# Side-chain replacements in a minibinder against a Pseudoalteromonas peptidase

Target peptidase: MINDVMKVSWLLLSIWLVANANAASASARLYEDMSILTSQEHQGREAGNPTPNLTAQFLYERFQNLGIEVNYQSFEFKIGFFSKKLGHNVIATLPCTVDQCGKKLIITAHYDHLGGQGNSFYAGANDNATGTAALLAIAEALKEQTRFGDVIFLATDAEEKGLYGAKHYVSKADTKSYALNINLDMLAINNKNTLYALHDKRAKKFIKQFKQQDKSFKVFSTSSQFRLHKKLNDNRINWHKASDHYAFSLKKIPYIYLGMGIDDKHHTKKDTLDNMNFEKYQSVVESISDFIVSLAQVPLESTN

Starting minibinder, 68 residues: GIRDLNVEQLKILIAKLEAAIVKAEKDYAEAKAADPQPSYGDLRQMKNRIDFMNISLQDLYALKASKE

Predicted complex (target, then binder):
Amino acid sequence: MINDVMKVSWLLLSIWLVANANAASASARLYEDMSILTSQEHQGREAGNPTPNLTAQFLYERFQNLGIEVNYQSFEFKIGFFSKKLGHNVIATLPCTVDQCGKKLIITAHYDHLGGQGNSFYAGANDNATGTAALLAIAEALKEQTRFGDVIFLATDAEEKGLYGAKHYVSKADTKSYALNINLDMLAINNKNTLYALHDKRAKKFIKQFKQQDKSFKVFSTSSQFRLHKKLNDNRINWHKASDHYAFSLKKIPYIYLGMGIDDKHHTKKDTLDNMNFEKYQSVVESISDFIVSLAQVPLESTN
Amino acid sequence: GIRDLNVEQLKILIAKLEAAIVKAEKDYAEAKAADPQPSYGDLRQMKNRIDFMNISLQDLYALKASKE
């Protein structure tokens, strides 16, 4: 009796210690990924840097170290009449784990930003190291889960130049095999403690599930750009066209855009990791991760 | 196409592009100072266009030099 109680107590303590070590490791990995993406070595991640593309290589190796199938997708984009540069998407794929698979889920975040030189660079922490690091965290959380369809993680290049990476990816994709794009762009918590979810009408059923989760932040969701403009008290941005989800929308793939909106640090050198509330950002990533895990656990169908 | 232009034709194209860049830079500066300011997306597109024109100007200088 006493020996059995002590053995169970030691087992429960060991499980608790492993769980807490894993949670601390996940938080440390998210912070380290953010630190690397925003570091001076990565020089503001401007698309078409000559060589090497350190950011694409970092993302590739991180997915590979997670044991996830990952590939580069290289493409040319024009920067002048006769001048072109190379962009590199990073594509990580978690395959369906069941016999009868639904359509694909694709999670996107652009990893490129505005560049710089030496100590004078645009770190792009909120725009969009936050979305990029979230791809890695979500993939790690999902890799041991049952999946009823393929889940693709696409880190796009050249978004700041004109959505070139996302447009190139979709131009090569069998778009009818996709049920949903979820685009992550600027996930650092804002002063309104509100995540904005602009979605295609066909994606409404998926966003309802996200809103019902218990979260430390509010979610405002709409399929109407007019309602989003009223909520923000600002009608100057076409949010439907503002990021990579537009490339998917052009190919009739339903989308959800998740982001915190524009703040006063956007596209400035003050968009840095030190100016973020990392603990709240981590909570946002965990909530989005739980949402995506829940989506992967049912077969997805397009409303076409 | 542009690659087939002679040096004198390239001088004319370069001068037109230089003037277009000056105008675009002025329009961008005015847009940034406006109240209300244009959308982030509109300002980004203006900046991207200026960058494309500046690089295209360097392409034309190099092309002209290759024919001299």

The site had two main parts. At one end lay the target's Lys78 to Ser83, mostly a loop, presenting Phe81 and Phe82. The binder met it with Phe52, Ile55, Ser56, Asp59, Leu60 and Leu63 of its second helix, and with Ile2 and Arg3. At the other end, binder Gln37, Ser39 and Tyr40 lay against target Arg236, Ile237 and His266, while binder Arg44 and Asn48 engaged target Glu160.

All structures and effects on binding described here were inferred by computation, and none was measured.

## The phenylalanine loop, Glu160 and Arg236

Trial 1 changed binder arginine 3 to lysine and aspartate 59 to proline, and scored far below the start. Arg3 had rested on target Phe82, while Asp59 had hydrogen-bonded to the target backbone from Phe81 to Ser83 and to the Ser83 side chain. The variant could not be placed reliably. Proline removes that carboxylate and disrupts helices, making it the likelier cause.

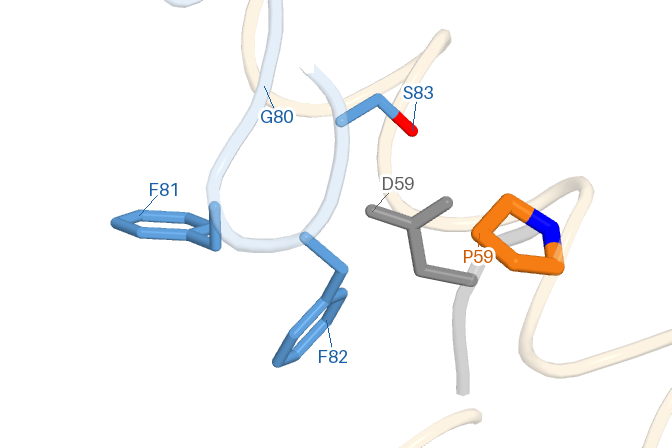
Aspartate 59 to proline beside target Phe81, Phe82 and Ser83, with the old side chain gray, the new one orange and target residues blue. Throughout, dashed lines are the polar contacts of just the one model drawn; the discussion ignores those that don't recur across predictions.

In trial 2, serine 39 to glutamine and aspartate 59 to arginine had a strongly negative predicted effect. Ser39 had hydrogen-bonded to the backbone of target Arg236. No dependable pose emerged, but arginine cannot accept hydrogen bonds from backbone amides as aspartate does, which may account for the result.

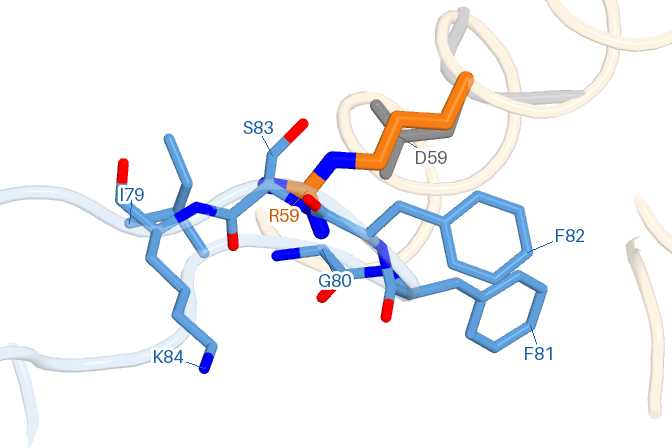
Aspartate 59 to arginine, overlaid on the earlier pose, with target Ile79 to Lys84.

Trial 3, arginine 3 to tryptophan with asparagine 48 to tyrosine, was predicted to impair binding severely. Asn48 had hydrogen-bonded to the backbone of target Glu160. Either new ring might have been too bulky, though the modelled complex was too uncertain to say.

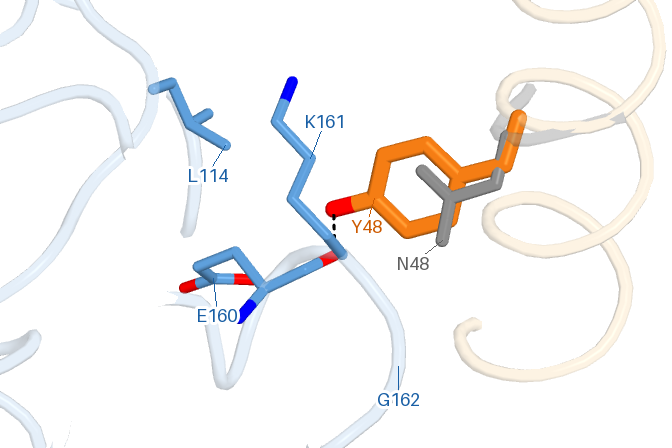
Asparagine 48 to tyrosine near target Leu114, Glu160, Lys161 and Gly162.

Trial 4 combined arginine 3 to leucine with proline 38 to leucine and scored about level with the start, which remained the running best. Leu3 still lay against target Phe82, suggesting that this contact needed no charge. Leu38 leaned on target Arg236 and made a backbone hydrogen bond to it, but binder Gln37 lost its own, perhaps an even exchange.

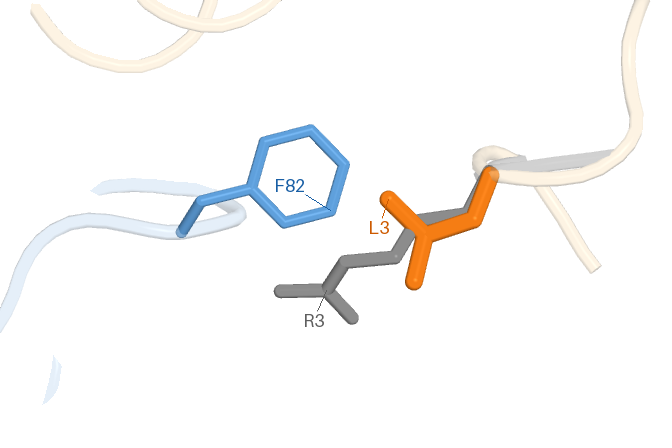
Arginine 3 to leucine beside target Phe82, with the old binder overlaid on the new pose.

For trial 5, aspartate 51 to proline and leucine 63 to proline, the predicted effect was strongly negative. Asp51 had only grazed target Ile79, whereas Leu63 had sat against target Phe82. The variant had no convincing placement, plausibly because two prolines distorted the helix bearing most of the interface.

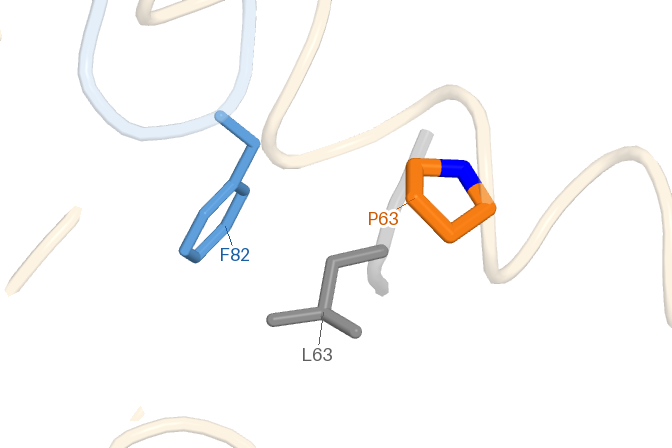
Leucine 63 to proline, overlaid on the earlier pose, beside target Phe82.

## The second helix, from His266 to Phe81 of the target

Trial 6 made one replacement, tyrosine 40 to proline, which scored above the start and became the running best. Tyrosine had contacted target Ile237 and His266, and proline kept only His266, so the contacts did not explain the gain. Position 40 lay at the beginning of the helix, where proline needs no amide hydrogen and may have steadied the backbone.

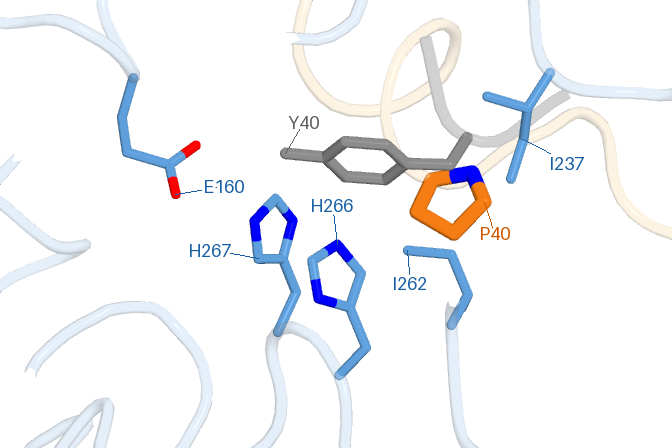
Tyrosine 40 to proline among target Ile237, Ile262, His266 and His267.

In trial 7, proline 40 to leucine and isoleucine 55 to serine scored far below this new running best. Leu40 contacted target Ile262 instead of His266. Ser55 scarcely reached target Ile79 and Gly80, which isoleucine had covered, and binder Phe52 lost target Lys78. Weaker hydrophobic packing and the loss of proline could both have contributed.

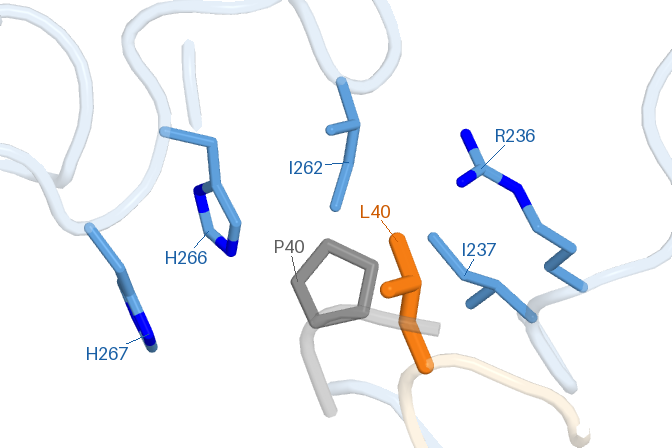
Proline 40 to leucine with target Ile237, Ile262 and His266.

Trial 8 changed phenylalanine 52 to isoleucine and serine 56 to aspartate, with a large negative predicted effect. Phe52 had spanned target Lys78 to Phe81, but isoleucine reached only Ile79 and Gly80. Asp56 kept serine's hydrogen bond to the target Phe81 backbone and added others to Phe82 and Ser83. The binder shifted, bringing its Leu13 and Leu17 onto Phe81 while giving up contacts with target Arg236. The added hydrogen bonds apparently did not repay those losses.

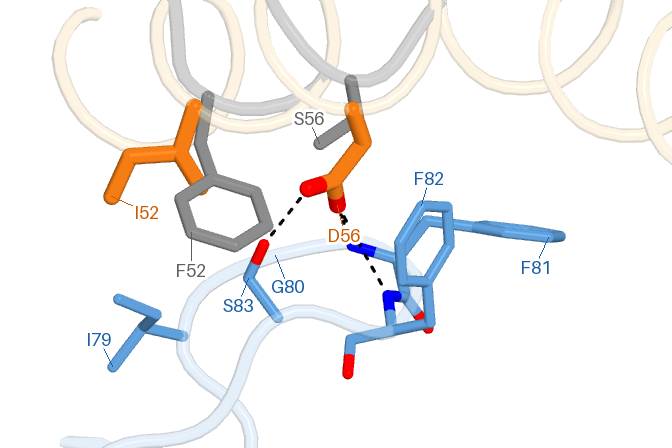
Phenylalanine 52 to isoleucine and serine 56 to aspartate along target Ile79 to Ser83, with the old binder overlaid on the new pose.

Arginine 3 to leucine and serine 39 to glycine, in trial 9, were predicted to impair binding. Leu3 again held target Phe82, but Gly39 only brushed target Arg236, where serine had contacted both Arg236 and Ile237. Since Leu3 had seemed harmless in trial 4, the smaller, more flexible glycine was the likelier cause.

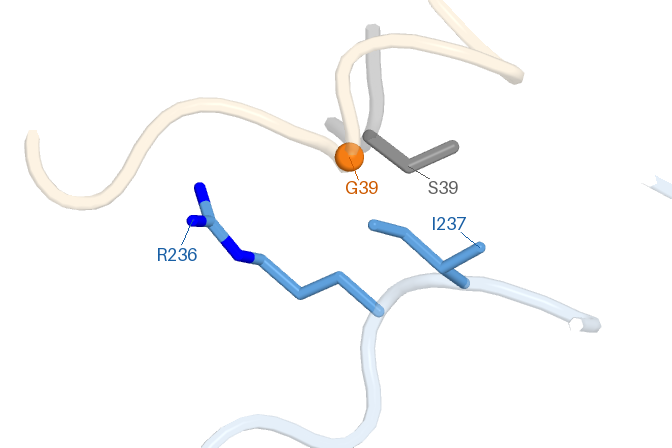
Serine 39 to glycine beside target Arg236 and Ile237.

Trial 10 returned proline 40 to tyrosine and changed asparagine 48 to lysine, scoring below the running best. Tyr40 regained target Ile237 and hydrogen-bonded to His267, and binder Arg44 formed a salt bridge with target Glu160. However, Lys48 lost asparagine's hydrogen bond to the Glu160 backbone. Trial 6 had already favored proline over tyrosine, so lysine's share was unclear.

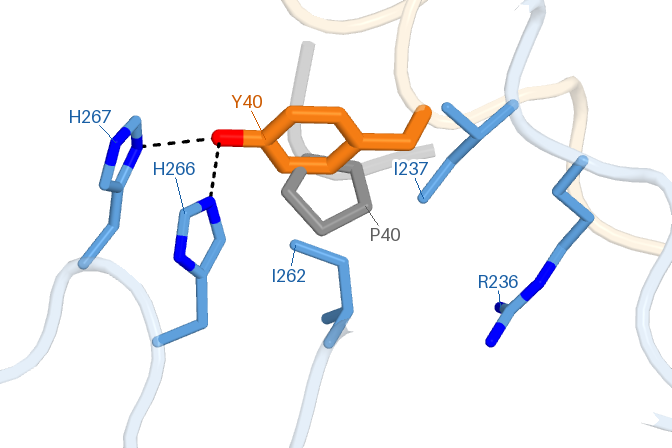
Proline 40 to tyrosine with target Ile237, His266 and His267.

In trial 11, phenylalanine 52 to serine alone had a strongly negative predicted effect. Without the ring that had lain across target Lys78 to Phe81, no trustworthy pose was found. A small polar side chain presumably could not cover that broad surface.

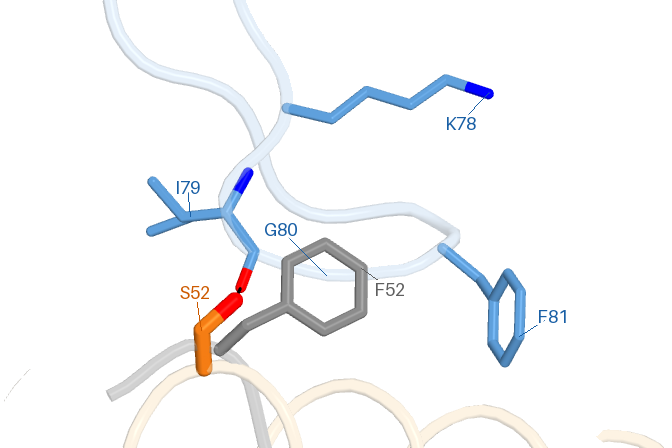
Phenylalanine 52 to serine with target Lys78, Ile79, Gly80 and Phe81.

Trial 12, arginine 44 to methionine with isoleucine 55 to leucine, scored far below the running best. Met44 kept arginine's contacts with target Leu114 and His267, and Leu55 kept target Ile79 but lost Gly80. So small a change hardly explained the result. Losing positive charge near target Glu160, or beta branching at binder position 55, may have mattered.

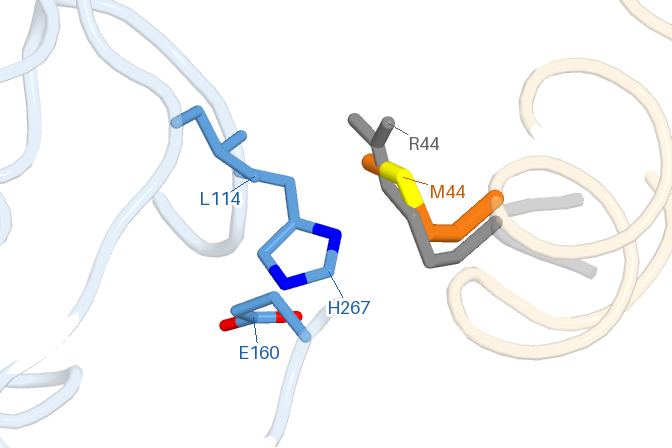
Arginine 44 to methionine among target Leu114, Glu160 and His267.

## Around the rings of target Phe81 and Phe82

Trial 13 changed isoleucine 2 to glycine and serine 39 to aspartate, and was predicted to impair binding greatly. Ile2 had touched target Phe81 and Phe82, and Ser39 had met target Arg236 and Ile237. Neither new residue held a lasting contact, and the binder shifted, its Pro40 leaving target His266. Both ends of the interface had loosened, so neither replacement could be singled out.

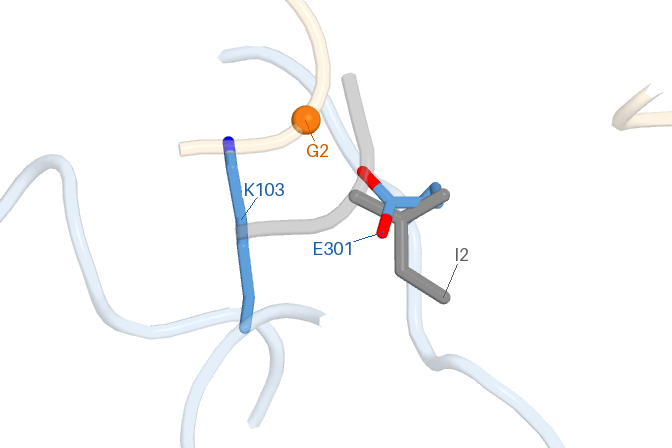
Isoleucine 2 to glycine with target Lys103 and Glu301, the old binder overlaid on the new pose.

Leucine 60 to arginine, the only replacement in trial 14, scored far below the running best. Leucine had rested against target Phe81, and the variant could not be positioned with any certainty. A long, charged side chain was probably a poor substitute in that hydrophobic contact.

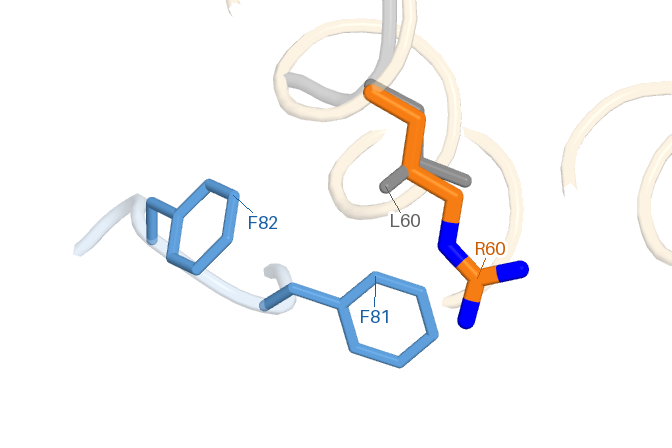
Leucine 60 to arginine, overlaid on the earlier pose, beside target Phe81 and Phe82.

## The opening turns of the helix and target Ile79

In trial 15, glycine 41 to tyrosine and isoleucine 55 to valine were predicted to improve binding, and both joined Pro40 in the running best. Glycine had made no stable contact, whereas Tyr41 reached target Ala242. Valine, beta-branched like isoleucine, kept both target Ile79 and Gly80. The added ring was a plausible source of the gain, but neither replacement was tried alone.

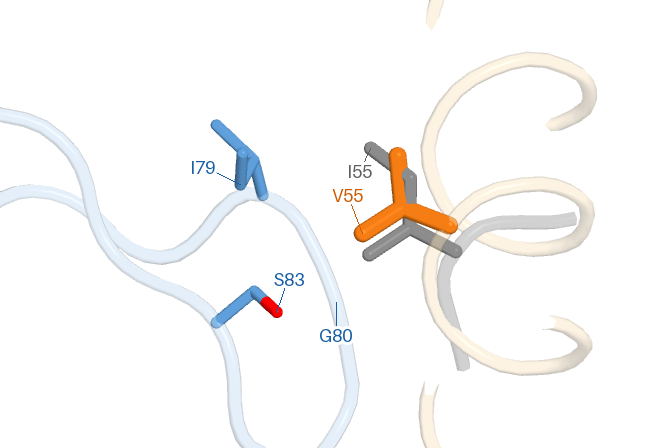
Isoleucine 55 to valine with target Ile79, Gly80 and Ser83.

Trial 16 changed aspartate 42 to threonine and glutamine 45 to aspartate; the predicted effect was positive, and both were kept. Asp42 had lightly touched target Arg236, while Thr42 and both residues at position 45 made no persistent target contact. Binder Ser39 also lost target Ile237. The contacts did not explain this gain.

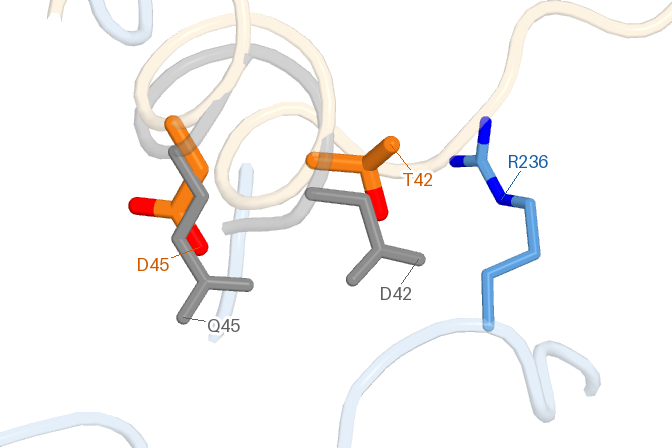
Aspartate 42 to threonine and glutamine 45 to aspartate, with target Arg236.

## The whole interface

The best design overall carried Pro40, Tyr41, Thr42, Asp45 and Val55. It scored far above the start, with a confidently predicted interface.

Its sequence: GIRDLNVEQLKILIAKLEAAIVKAEKDYAEAKAADPQPSPYTLRDMKNRIDFMNVSLQDLYALKASKE

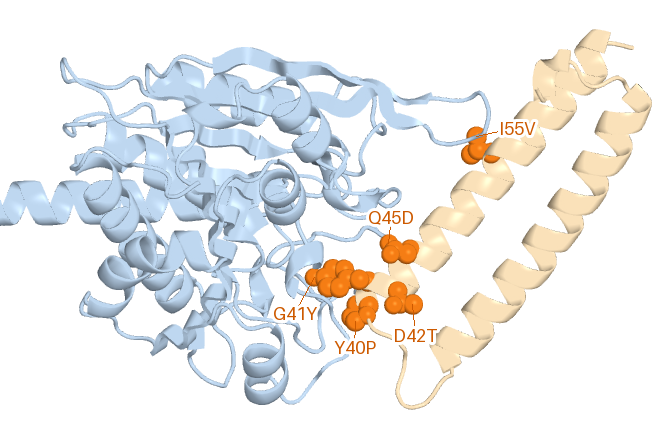
The final complex, with the target pale blue, the binder pale orange and side chains that differ from the start as orange spheres.

At the target's phenylalanine loop, the predictions favored hydrophobic cover combined with hydrogen bonds to the backbone. Single replacements supported the binder's aromatic Phe52 and aliphatic Leu60. Paired replacements pointed less directly to aspartate at 59, serine at 56, a beta-branched hydrophobic residue at 55, and nonpolar side chains at 2 and 63. Position 3 appeared to accept arginine or leucine.

At the other end, they favored binder Ser39 against target Arg236, Pro40 against target His266, and Tyr41, which in the final model touched target Ile237, Ala242 and Ile262. Binder Arg44 and Asn48 held target Glu160 through a salt bridge and a hydrogen bond to its backbone, respectively.

The predictions argued against serine at binder position 52 and arginine at 60. On the evidence of paired replacements, they also disfavored proline in the body of the helix, losing the carboxylate at 59, serine or leucine at 55, and replacing Ser39, Arg44 or Asn48.